# Mutations in a nanobody against a rhodanese-like domain

## The starting design and how it sat

The target was a bacterial rhodanese-like domain-containing protein, and the sequence used may be one domain of it. Rhodanese-like domains are best known for sulfur-transfer chemistry. The binder was a nanobody, a single antibody domain whose loops CDR1, CDR2 and CDR3 usually do most of the binding. Residues are numbered sequentially along each chain as shown, not by an antibody scheme.

Target sequence: MLIVDTMPKKDSYDKEHIPGAVQFEFPIEEMKEMSAEQQAAFGKLLGADKARLIVVYCGFPKCGRSHNGAVWAKKLGYANVVRYVGGIKAWNEADYPVAKEQ

Starting binder sequence: QVQLQESGGGLVQAGGSLRLSCAASGYTVSTNAMGWYRQAPGKEREFVAAILVGGLTLYADSVKGRFTISRDNAKNTVYLQMNSLKPEDTAVYYCAAVLVPNPGAQYWGQGTQVTVSS

In silico complex, binder last:
């Protein structure tokens, strides 16, 4: 499986993320189009195994970033995509461990 | 070396229950992410359930409310409790492990057959 943090790198991911998560920022607003360059970059991050579980999350339940991440992972042909709707907020409320970059 | 061994598969009537086990060696289930996948003949491998670092559980919509993933850290084992089984659940079930922080490495067991008869 691959866990994708859809929040900004510097302002969010580097400070706190789910252990083992990789980062790819998506906008909050509905992303109807994704450039060929962005699609190639996201596909490279997600990898060659189209059947691996992809888990996308952002900060909280109403955050649109992870919705965009899930939609575009599916459009790129990944068969097993799940949103962690509660996001990093619910993760912290459960007192689960976090990672940071330094 | 990581080794995963599934067990507990078999033939069961619709509406019945089975518990699958995945015993791990060379891998610590309490500090890593584990999952169950299934594959029916002629179909792609399908995600079933996962347990993440910290204990968060995730399920495919097709099994939610019927299947429960859990782990026993003392036995270094992950379980899949399958209730209210349907013929559509018939597949080979695979345990999978991902090393954290290196998510590029994923390990698979040999699989265990689950057959649900009507």
């Amino acid at each position: 499986m691959l866990i994708v943090d859809t929040m900004p790198k510097k302002d969010s991911y580097d400070k706190e993320h789910i252990p083992g998560a990789v980062q790819f920022e998506f906008p909050i607003e509905e992303m109807k189009e994704m450039s060929a360059e962005q699609q190639a970059a996201f596909g490279k991050l997600l990898g060659a195994d189209k059947a691996r579980l992809i888990v996308v999350y952002c900060g909280f339940p109403k955050c649109g970033r992870s919705h965009n991440g899930a939609v575009w992972a599916k459009k790129l042909g990944y068969a097993n995509v799940v949103r962690y709707v509660g996001g990093i907020k619910a993760w912290n409320e459960a007192d689960y461990p976090v990672a940071k970059e330094q | 070396q990581v080794q995963l061994q599934e067990s507990g598969g078999g033939l069961v009537q619709a509406g019945g229950s089975l518990r699958l086990s995945c015993a791990a060696s060379g891998y610590t289930v309490s500090t890593n992410a584990m999952g169950w996948y299934r594959q029916a003949p002629g179909k792609e491998r399908e995600f079933v359930a996962a347990i993440l670092v910290g204990g968060l559980t995730l399920y495919a919509d097709s099994v939610k409310g019927r299947f429960t993933i859990s782990r026993d850290n003392a036995k270094n084992t992950v379980y899949l409790q399958m209730n209210s089984l349907k013929p559509e659940d018939t597949a080979v079930y695979y345990c999978a492990a991902v090393l954290v922080p290196n998510p590029g490495a994923q390990y698979w067991g040999q699989g265990t057959q689950v057959t649900v008869s009507s």

Everything reported here, structures and outcomes alike, was computed by a structure prediction model, and none of it has been tested in the laboratory.

In the starting model, the binder covered a largely hydrophobic surface. Ala33 in CDR1, Leu52 in CDR2 and Val98 in CDR3 all lay against target Met1, and Leu52 also reached target Ile3. Further along CDR2, Leu56 sat against target Tyr84 and Trp91, while Leu58 contacted target Val55. Two framework residues took part: Tyr37 packed on target Leu53 and hydrogen-bonded to its backbone, and Phe47 packed on target Leu53, Asn80 and Val82, with its own backbone hydrogen-bonded to Asn80. In CDR3, Pro103 packed on target Leu2 and made a backbone hydrogen bond to Arg52, and the Gln106 side chain hydrogen-bonded to the backbone of Met1.

Each mutant below was compared with the running best, the design carrying every mutation accepted up to that point.

## Gln106Glu

This mutation exchanged a neutral amide for a carboxylate of similar size near the end of CDR3. The predicted effect was positive, and Glu106 was carried forward. The side chain kept its hydrogen bond to the backbone of target Met1, although its negative charge now lay close to that of target Asp49. A likely reason for the gain is that a negative charge suits the start of the target chain, which is positively charged if its terminus is free, and that this outweighs the repulsion from Asp49.

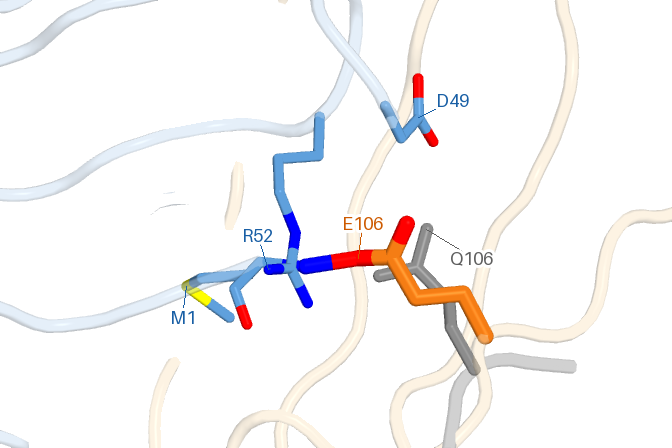
Close-up of Gln106Glu with target residues Met1, Asp49 and Arg52; the old side chain is gray, the new one orange and the target's residues blue. In every panel, a dashed line is a polar contact in that particular model; some don't hold up in repeat predictions, and the text doesn't count them.

## Leu58Phe

At the far end of CDR2, an aromatic ring replaced a branched aliphatic side chain. The predicted effect was neutral, so the running best kept Leu58. Both side chains packed on target Val55 and Val82. Elsewhere, binder Val53 gained packing on target Pro97 and the Gly54 backbone gained a hydrogen bond to Tyr96, but Phe47 lost its backbone hydrogen bond to Asn80 and its packing on Val82. These gains and losses may roughly have cancelled.

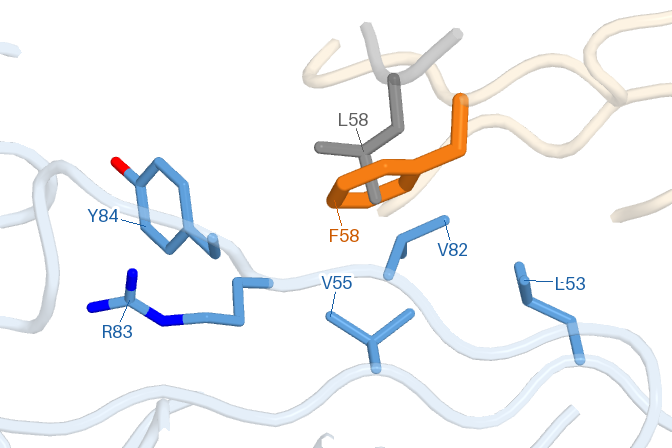
Close-up of Leu58Phe with target residues Leu53, Val55, Val82, Arg83 and Tyr84.

## Leu58Thr

The same position next received a smaller side chain bearing a hydroxyl. Here the predicted effect was strongly negative, and Leu58 was retained. Leucine had rested on target Val55 and Val82; with threonine, the model no longer placed the binder with confidence, so no new contacts can be described. Threonine probably offered too little hydrophobic surface to two valines that had accepted both leucine and phenylalanine.

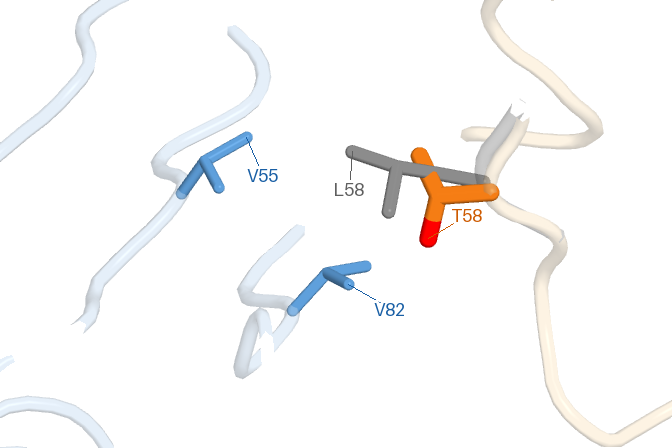
Close-up of Leu58Thr, laid onto the earlier design's pose, with target residues Val55 and Val82.

## Leu52Phe + Gly54Asp + Asn102Asp + Gly104Ser

This mutant combined two mutations in CDR2 with two in CDR3. It had a strongly negative predicted effect, and none of the four was kept. Beforehand, Leu52 packed on target Met1 and Ile3, Gly54 lightly touched Tyr96 and Pro97, Gly104 grazed Arg52, and Asn102 had no steady contact. Afterward, the binding pose was uncertain. The set brought in a larger ring, two negative charges and a hydroxyl at once, so the loss cannot be assigned to any one of them.

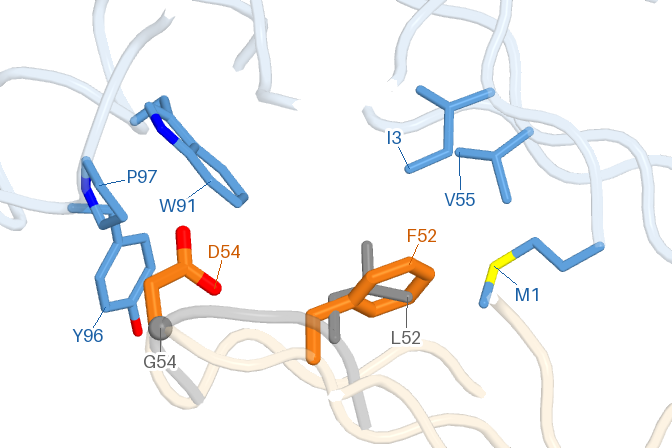
Close-up of Leu52Phe and Gly54Asp, laid onto the earlier design's pose, with target residues Met1, Ile3, Val55, Trp91, Tyr96 and Pro97.

## Pro103Phe

A compact, rigid proline in CDR3 gave way to a large aromatic residue. The predicted effect was negative, and by a wide margin, so Pro103 stayed. In the running best it made only slight contact with target Val22 and Arg52. The phenylalanine mutant had no reliable pose. The added bulk was probably hard to fit where the loop already ran close to the target, though the loss of proline's rigidity could also have mattered.

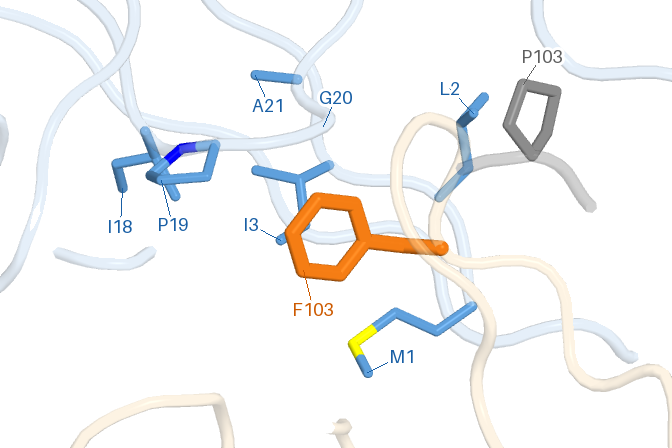
Close-up of Pro103Phe, laid onto the earlier design's pose, with target residues Met1, Leu2, Ile3, Ile18, Pro19, Gly20 and Ala21.

## Gly55Ser

In the CDR2 turn, this mutation gave a glycine a small polar side chain. A negative predicted effect followed, and Gly55 was retained. The glycine had made only light contact with target Tyr96, and the serine mutant was not placed confidently. One plausible reason is that glycine gives the turn a flexibility that any side chain reduces.

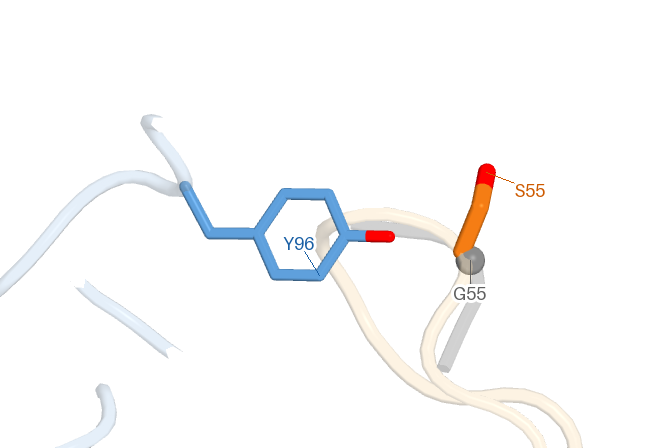
Close-up of Gly55Ser with target residue Tyr96.

## Glu106Tyr

Here the accepted carboxylate was replaced by a large aromatic side chain with a neutral hydroxyl. The mutant fared far worse than the running best, a strongly negative predicted effect, and Glu106 stayed in place. Glu106 had hydrogen-bonded to the backbone of target Met1 despite the nearby charge of Asp49. With tyrosine, the model reached no dependable arrangement. The residue's greater size and missing negative charge are both plausible causes, and this mutant does not separate them.

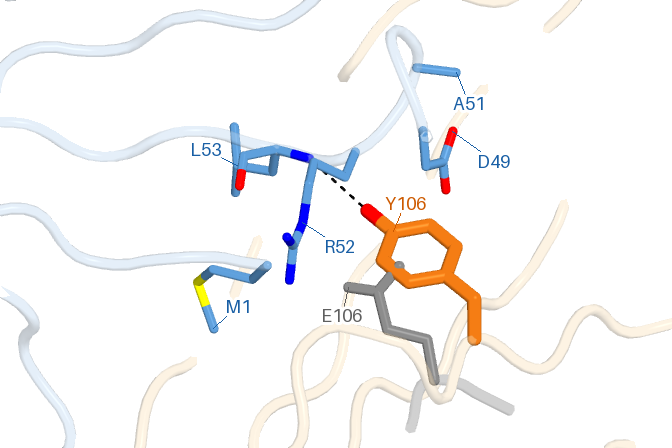
Close-up of Glu106Tyr with target residues Met1, Asp49, Ala51, Arg52 and Leu53.

## Gly55Thr

Position 55 was then given threonine, which is bulkier than serine and branched close to the backbone. The predicted effect was strongly negative, leaving Gly55 in the running best. Again, the light contact with target Tyr96 gave way to an unreliable pose. The larger drop than with serine is consistent with a turn that tolerates added bulk poorly, since both residues carry a hydroxyl.

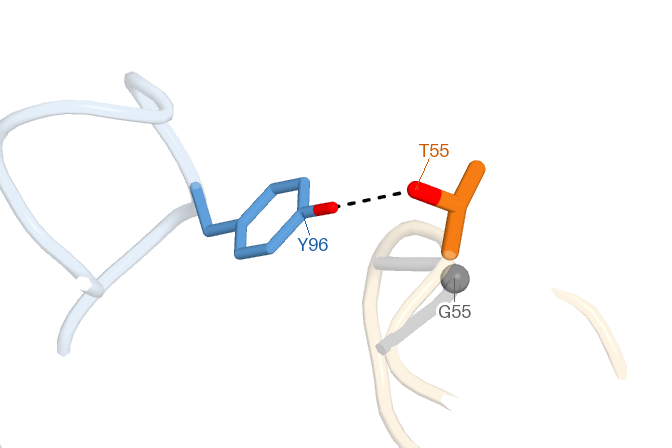
Close-up of Gly55Thr with target residue Tyr96.

## Gly54Ile

The neighboring glycine was replaced by a large, branched hydrophobic residue. For this mutant the predicted effect was negative and large, and Gly54 was kept. It had only brushed target Tyr96 and Pro97. These target residues might seem to invite a hydrophobic partner, yet no confident pose emerged with isoleucine. Its bulk may have disturbed the turn or crowded the surface.

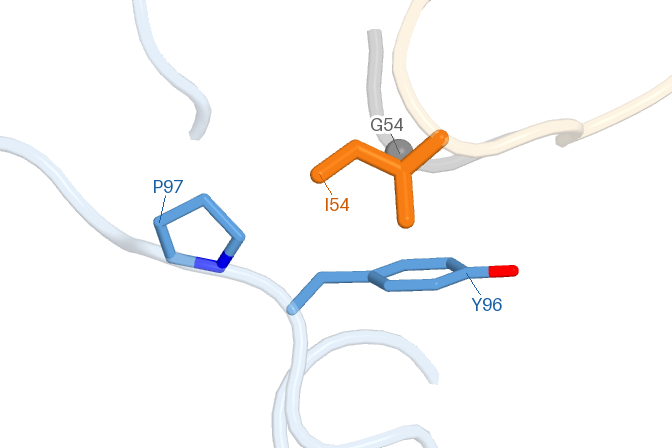
Close-up of Gly54Ile with target residues Tyr96 and Pro97.

## Gly54Ala

Alanine tested the smallest possible side chain at the same position, a single methyl group. The predicted effect was still negative, though less severe than with isoleucine, and Gly54 was retained. The slight contacts with target Tyr96 and Pro97 were again replaced by an uncertain pose. Since even a methyl group was unfavorable, the backbone freedom of glycine probably matters here, with extra size adding to the cost.

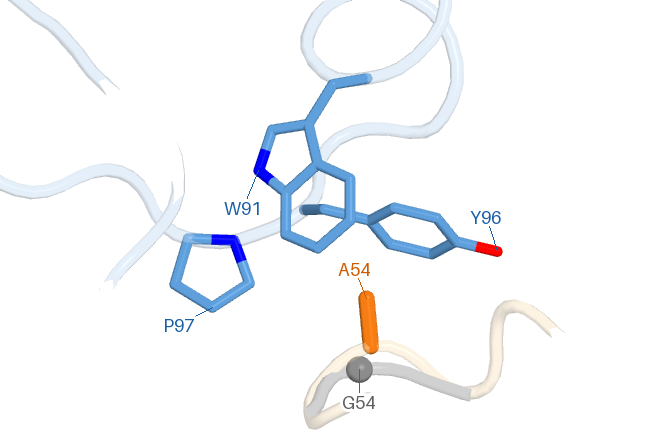
Close-up of Gly54Ala with target residues Trp91, Tyr96 and Pro97.

## Leu58Phe + Pro101Arg + Ala105Pro + Glu106Gln

This mutant returned phenylalanine to position 58 and changed three CDR3 residues. The predicted effect was strongly negative, and the whole set was dropped. In the running best, Leu58 packed on target Val55 and Val82 and Glu106 bonded to the Met1 backbone, whereas Pro101 and Ala105 had no steady target contact. The mutant's pose was not trustworthy. Leu58Phe alone had been neutral, so the trouble probably involved the CDR3 mutations, but they were not separated.

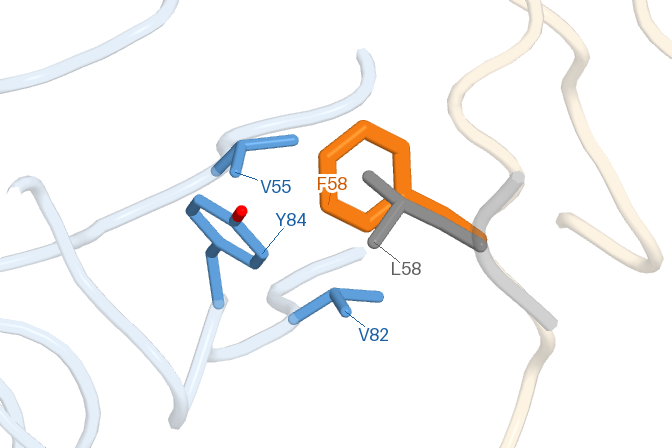
Close-up of Leu58Phe with target residues Val55, Val82 and Tyr84.

## Val53Leu + Gly55Ile + Leu56Met + Asn102Tyr

Three CDR2 mutations were joined here by one in CDR3. Together they had a strongly negative predicted effect, and the running best was unchanged. Leu56 had packed on target Tyr84 and Trp91, Val53 had lightly touched Pro97, Gly55 had grazed Tyr96, and Asn102 had made no steady contact. The new arrangement could not be modelled confidently. Gly55Ile may have contributed, given that serine and threonine were also unfavorable there, but the shares of the four remain unknown.

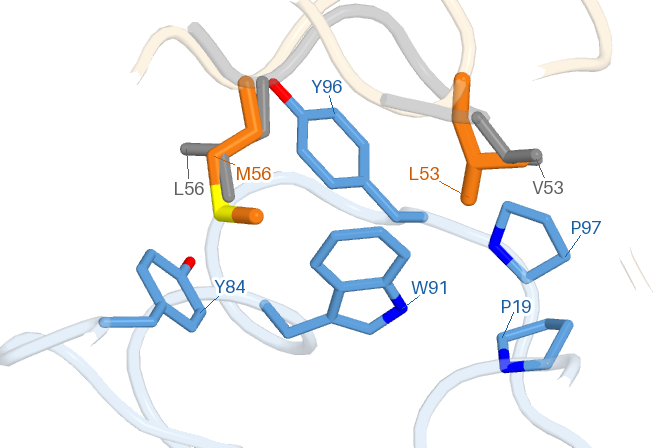
Close-up of Leu56Met and Val53Leu with target residues Pro19, Tyr84, Trp91, Tyr96 and Pro97.

## Glu106Pro

Proline at position 106 removed the carboxylate and stiffened the backbone. The predicted effect was strongly negative, and Glu106 was kept. The glutamate side chain had held the backbone of target Met1; proline has no polar side chain that could do so, which probably contributed to the loss of a confident pose.

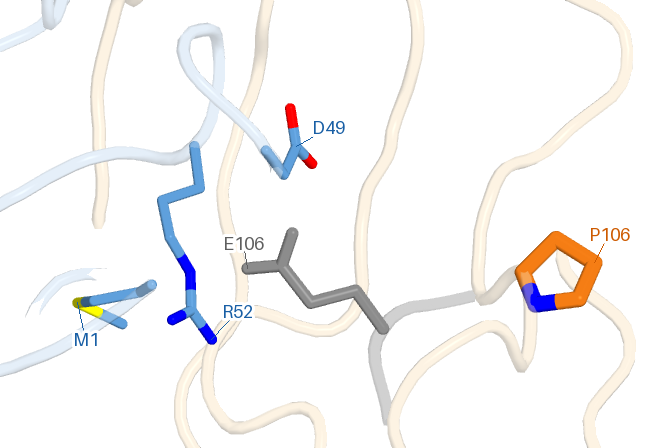
Close-up of Glu106Pro, laid onto the earlier design's pose, with target residues Met1, Asp49 and Arg52.

## Gly104Leu

In CDR3, a glycine was exchanged for a large hydrophobic residue. The predicted effect was strongly positive, and Leu104 joined Glu106 in the running best. Gly104 had just touched target Arg52; Leu104 made light contact with both Leu45 and Arg52, and the neighboring Pro103 regained a backbone hydrogen bond to Arg52. Added hydrophobic surface near Leu45 may have helped, but such modest contact changes do not fully explain so large a gain.

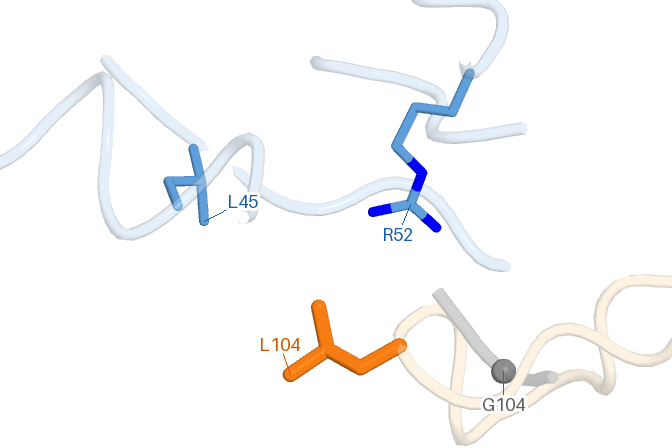
Close-up of Gly104Leu with target residues Leu45 and Arg52.

## Leu56Gly

This mutation stripped the side chain from a central CDR2 position. The predicted effect was negative and large, so Leu56 remained. The leucine had packed on target Tyr84, Trp91 and Tyr96, while glycine only grazed Tyr96. The Gly55 backbone gained a hydrogen bond to Tyr96 and Leu58 gained packing on Tyr84. Against that, the Tyr37 hydrogen bond to the Leu53 backbone, Ala50 packing on Met1 and the salt bridge between Glu106 and Arg52 all disappeared. The simplest reading is that the aromatic cluster lost its hydrophobic partner.

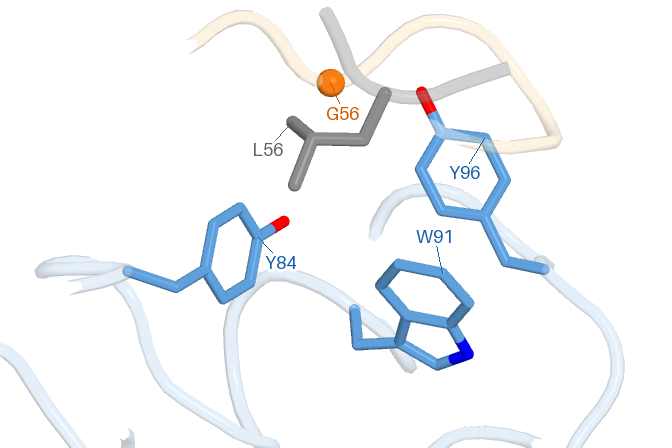
Close-up of Leu56Gly with target residues Tyr84, Trp91 and Tyr96.

## Ala33Ile + Leu58Phe + Pro101Ser + Ala105Leu

This mutant enlarged hydrophobic side chains in all three CDRs and placed a small polar residue at position 101. The predicted effect was positive, and all four mutations were carried forward with Leu104 and Glu106. Ile33 packed on target Met1 and Ile3, where Ala33 had reached only Met1. Phe58 added Tyr84 to the existing contacts with Val55 and Val82. Ser101 and Leu105, like the residues they replaced, had no steady contact. Tyr37 gained a hydrogen bond to the Met1 backbone but lost packing on Leu53, and Phe47 lost its backbone hydrogen bond to Asn80 and its packing on Val82. The wider hydrophobic contact of Ile33 and Phe58 probably helped, but the gain belongs to the set.

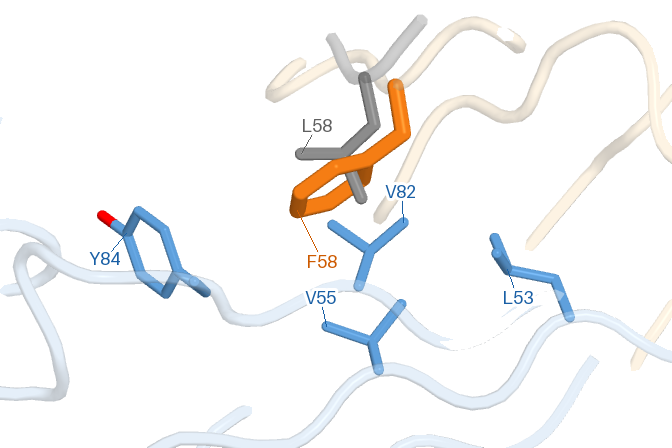
Close-up of Leu58Phe with target residues Leu53, Val55, Val82 and Tyr84.

## Phe58Tyr

The newly accepted phenylalanine was next given a hydroxyl while keeping its ring. The predicted effect was negative, and Phe58 was retained. Tyrosine still packed on target Val55 and Val82, but it exchanged contact with Tyr84 for contact with Leu53. No hydrogen bond by the new hydroxyl appeared, so a polar group may have been placed in hydrophobic surroundings without a partner.

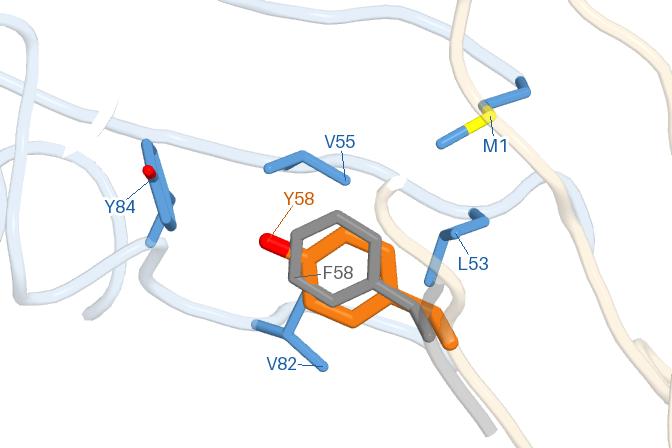
Close-up of Phe58Tyr with target residues Met1, Leu53, Val55, Val82 and Tyr84.

## Leu56Ile

This mutation moved a branch in the side chain without changing its size or hydrophobic character. Its predicted effect was neutral, and Leu56 was kept. Both residues packed on target Tyr84, Trp91 and Tyr96. The aromatic cluster apparently accepted either aliphatic shape.

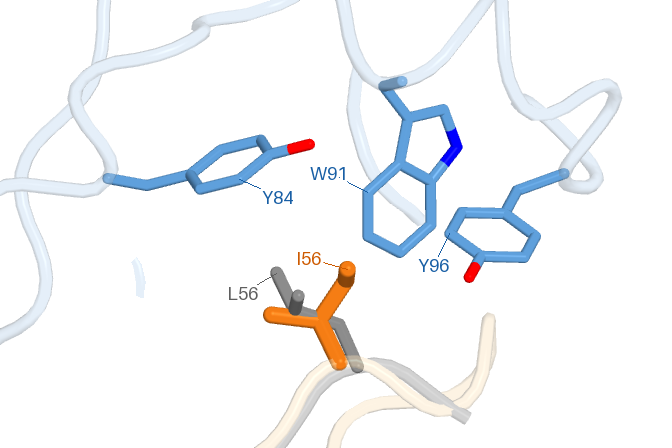
Close-up of Leu56Ile with target residues Tyr84, Trp91 and Tyr96.

## Met34Asn + Val98Ser + Leu104Gly + Glu106Gln

The mutant made positions 34 and 98 more polar and returned positions 104 and 106 to their starting residues. The predicted effect was negative, and the running best stood. Ser98 gained a hydrogen bond to the backbone of target Met1, where Val98 had made slight contact. Gly104 and Pro103 each formed a backbone hydrogen bond to Arg52, but the light contacts of Leu104 with Leu2, Val22 and Leu45 were gone. Gln106 still bonded to the Met1 backbone but lost the salt bridge with Arg52, and Tyr37 lost its own bond to Met1. Position 34 had no steady contact in either design. Losing the hydrophobic side chain at 104 and the charge at 106 may both have counted, but the mutations were not isolated.

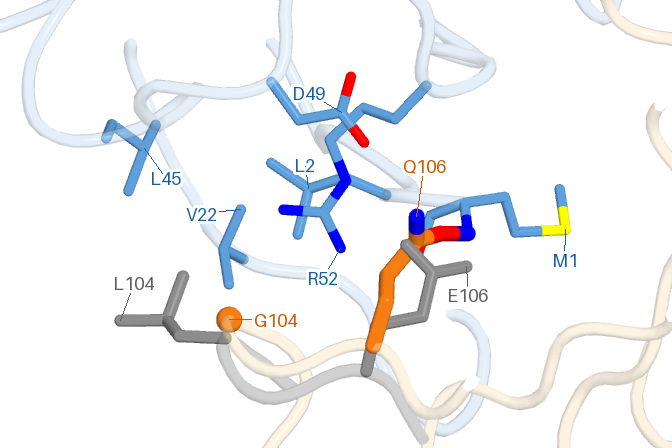
Close-up of Glu106Gln and Leu104Gly with target residues Met1, Leu2, Val22, Leu45, Asp49 and Arg52.

## The overall best design

The best design overall was the one carrying Ala33Ile, Leu58Phe, Pro101Ser, Gly104Leu, Ala105Leu and Gln106Glu. Relative to the starting design, the predicted effect was strongly positive, and its interface was modelled confidently.

Final binder sequence: QVQLQESGGGLVQAGGSLRLSCAASGYTVSTNIMGWYRQAPGKEREFVAAILVGGLTFYADSVKGRFTISRDNAKNTVYLQMNSLKPEDTAVYYCAAVLVSNPLLEYWGQGTQVTVSS

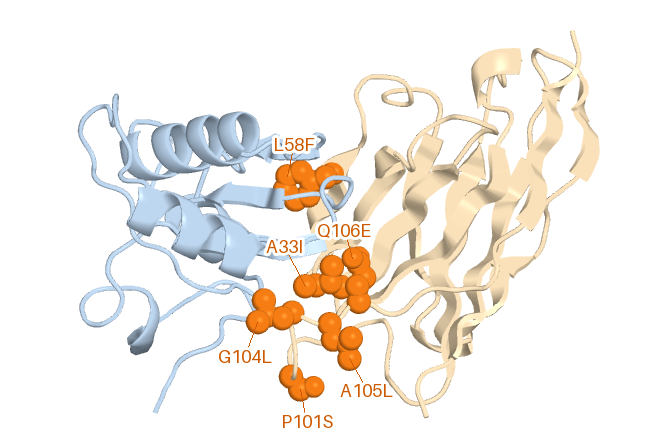
The whole final complex, with the target in pale blue, the binder in pale orange and the side chains that differ from the start as orange spheres.

## What this target wants from a binder

The predictions favor a broad hydrophobic face on CDR2. Position 56 should carry a medium-sized aliphatic side chain against target Tyr84, Trp91 and Tyr96: leucine and isoleucine were equivalent, while glycine was much worse. Position 58 needs a sizeable, nonpolar residue against target Val55 and Val82. Leucine and phenylalanine scored alike when exchanged alone; threonine and tyrosine, each tested in a different background, were unfavorable. Leu52 consistently packed on target Met1 and Ile3, but its replacement was tried only within a group.

Positions 54 and 55 are best left as glycine. Every side chain tested alone there was unfavorable, and the larger one cost more at each position.

In CDR3, the predictions favor glutamate at position 106, where it can bond to the Met1 backbone and pair with Arg52. Glutamine was weaker in the one direct comparison, and tyrosine and proline were much worse. Proline suited position 103 far better than phenylalanine. Leucine at 104 brought a large gain over glycine, for reasons the contacts only partly show.

Isoleucine at position 33 fits the hydrophobic patch formed by target Met1 and Ile3, but its benefit was seen only in combination, as was that of Ser101 and Leu105. In the framework, Tyr37 and Phe47 lay against the target throughout the confident models, and Arg45 formed a salt bridge with Asp49 in the final one; none of these was mutated.

The main things to avoid are polar groups facing the valines, loss of the side chain beside the aromatic cluster, bulk in the CDR2 glycine turn, and replacement of the acid at position 106.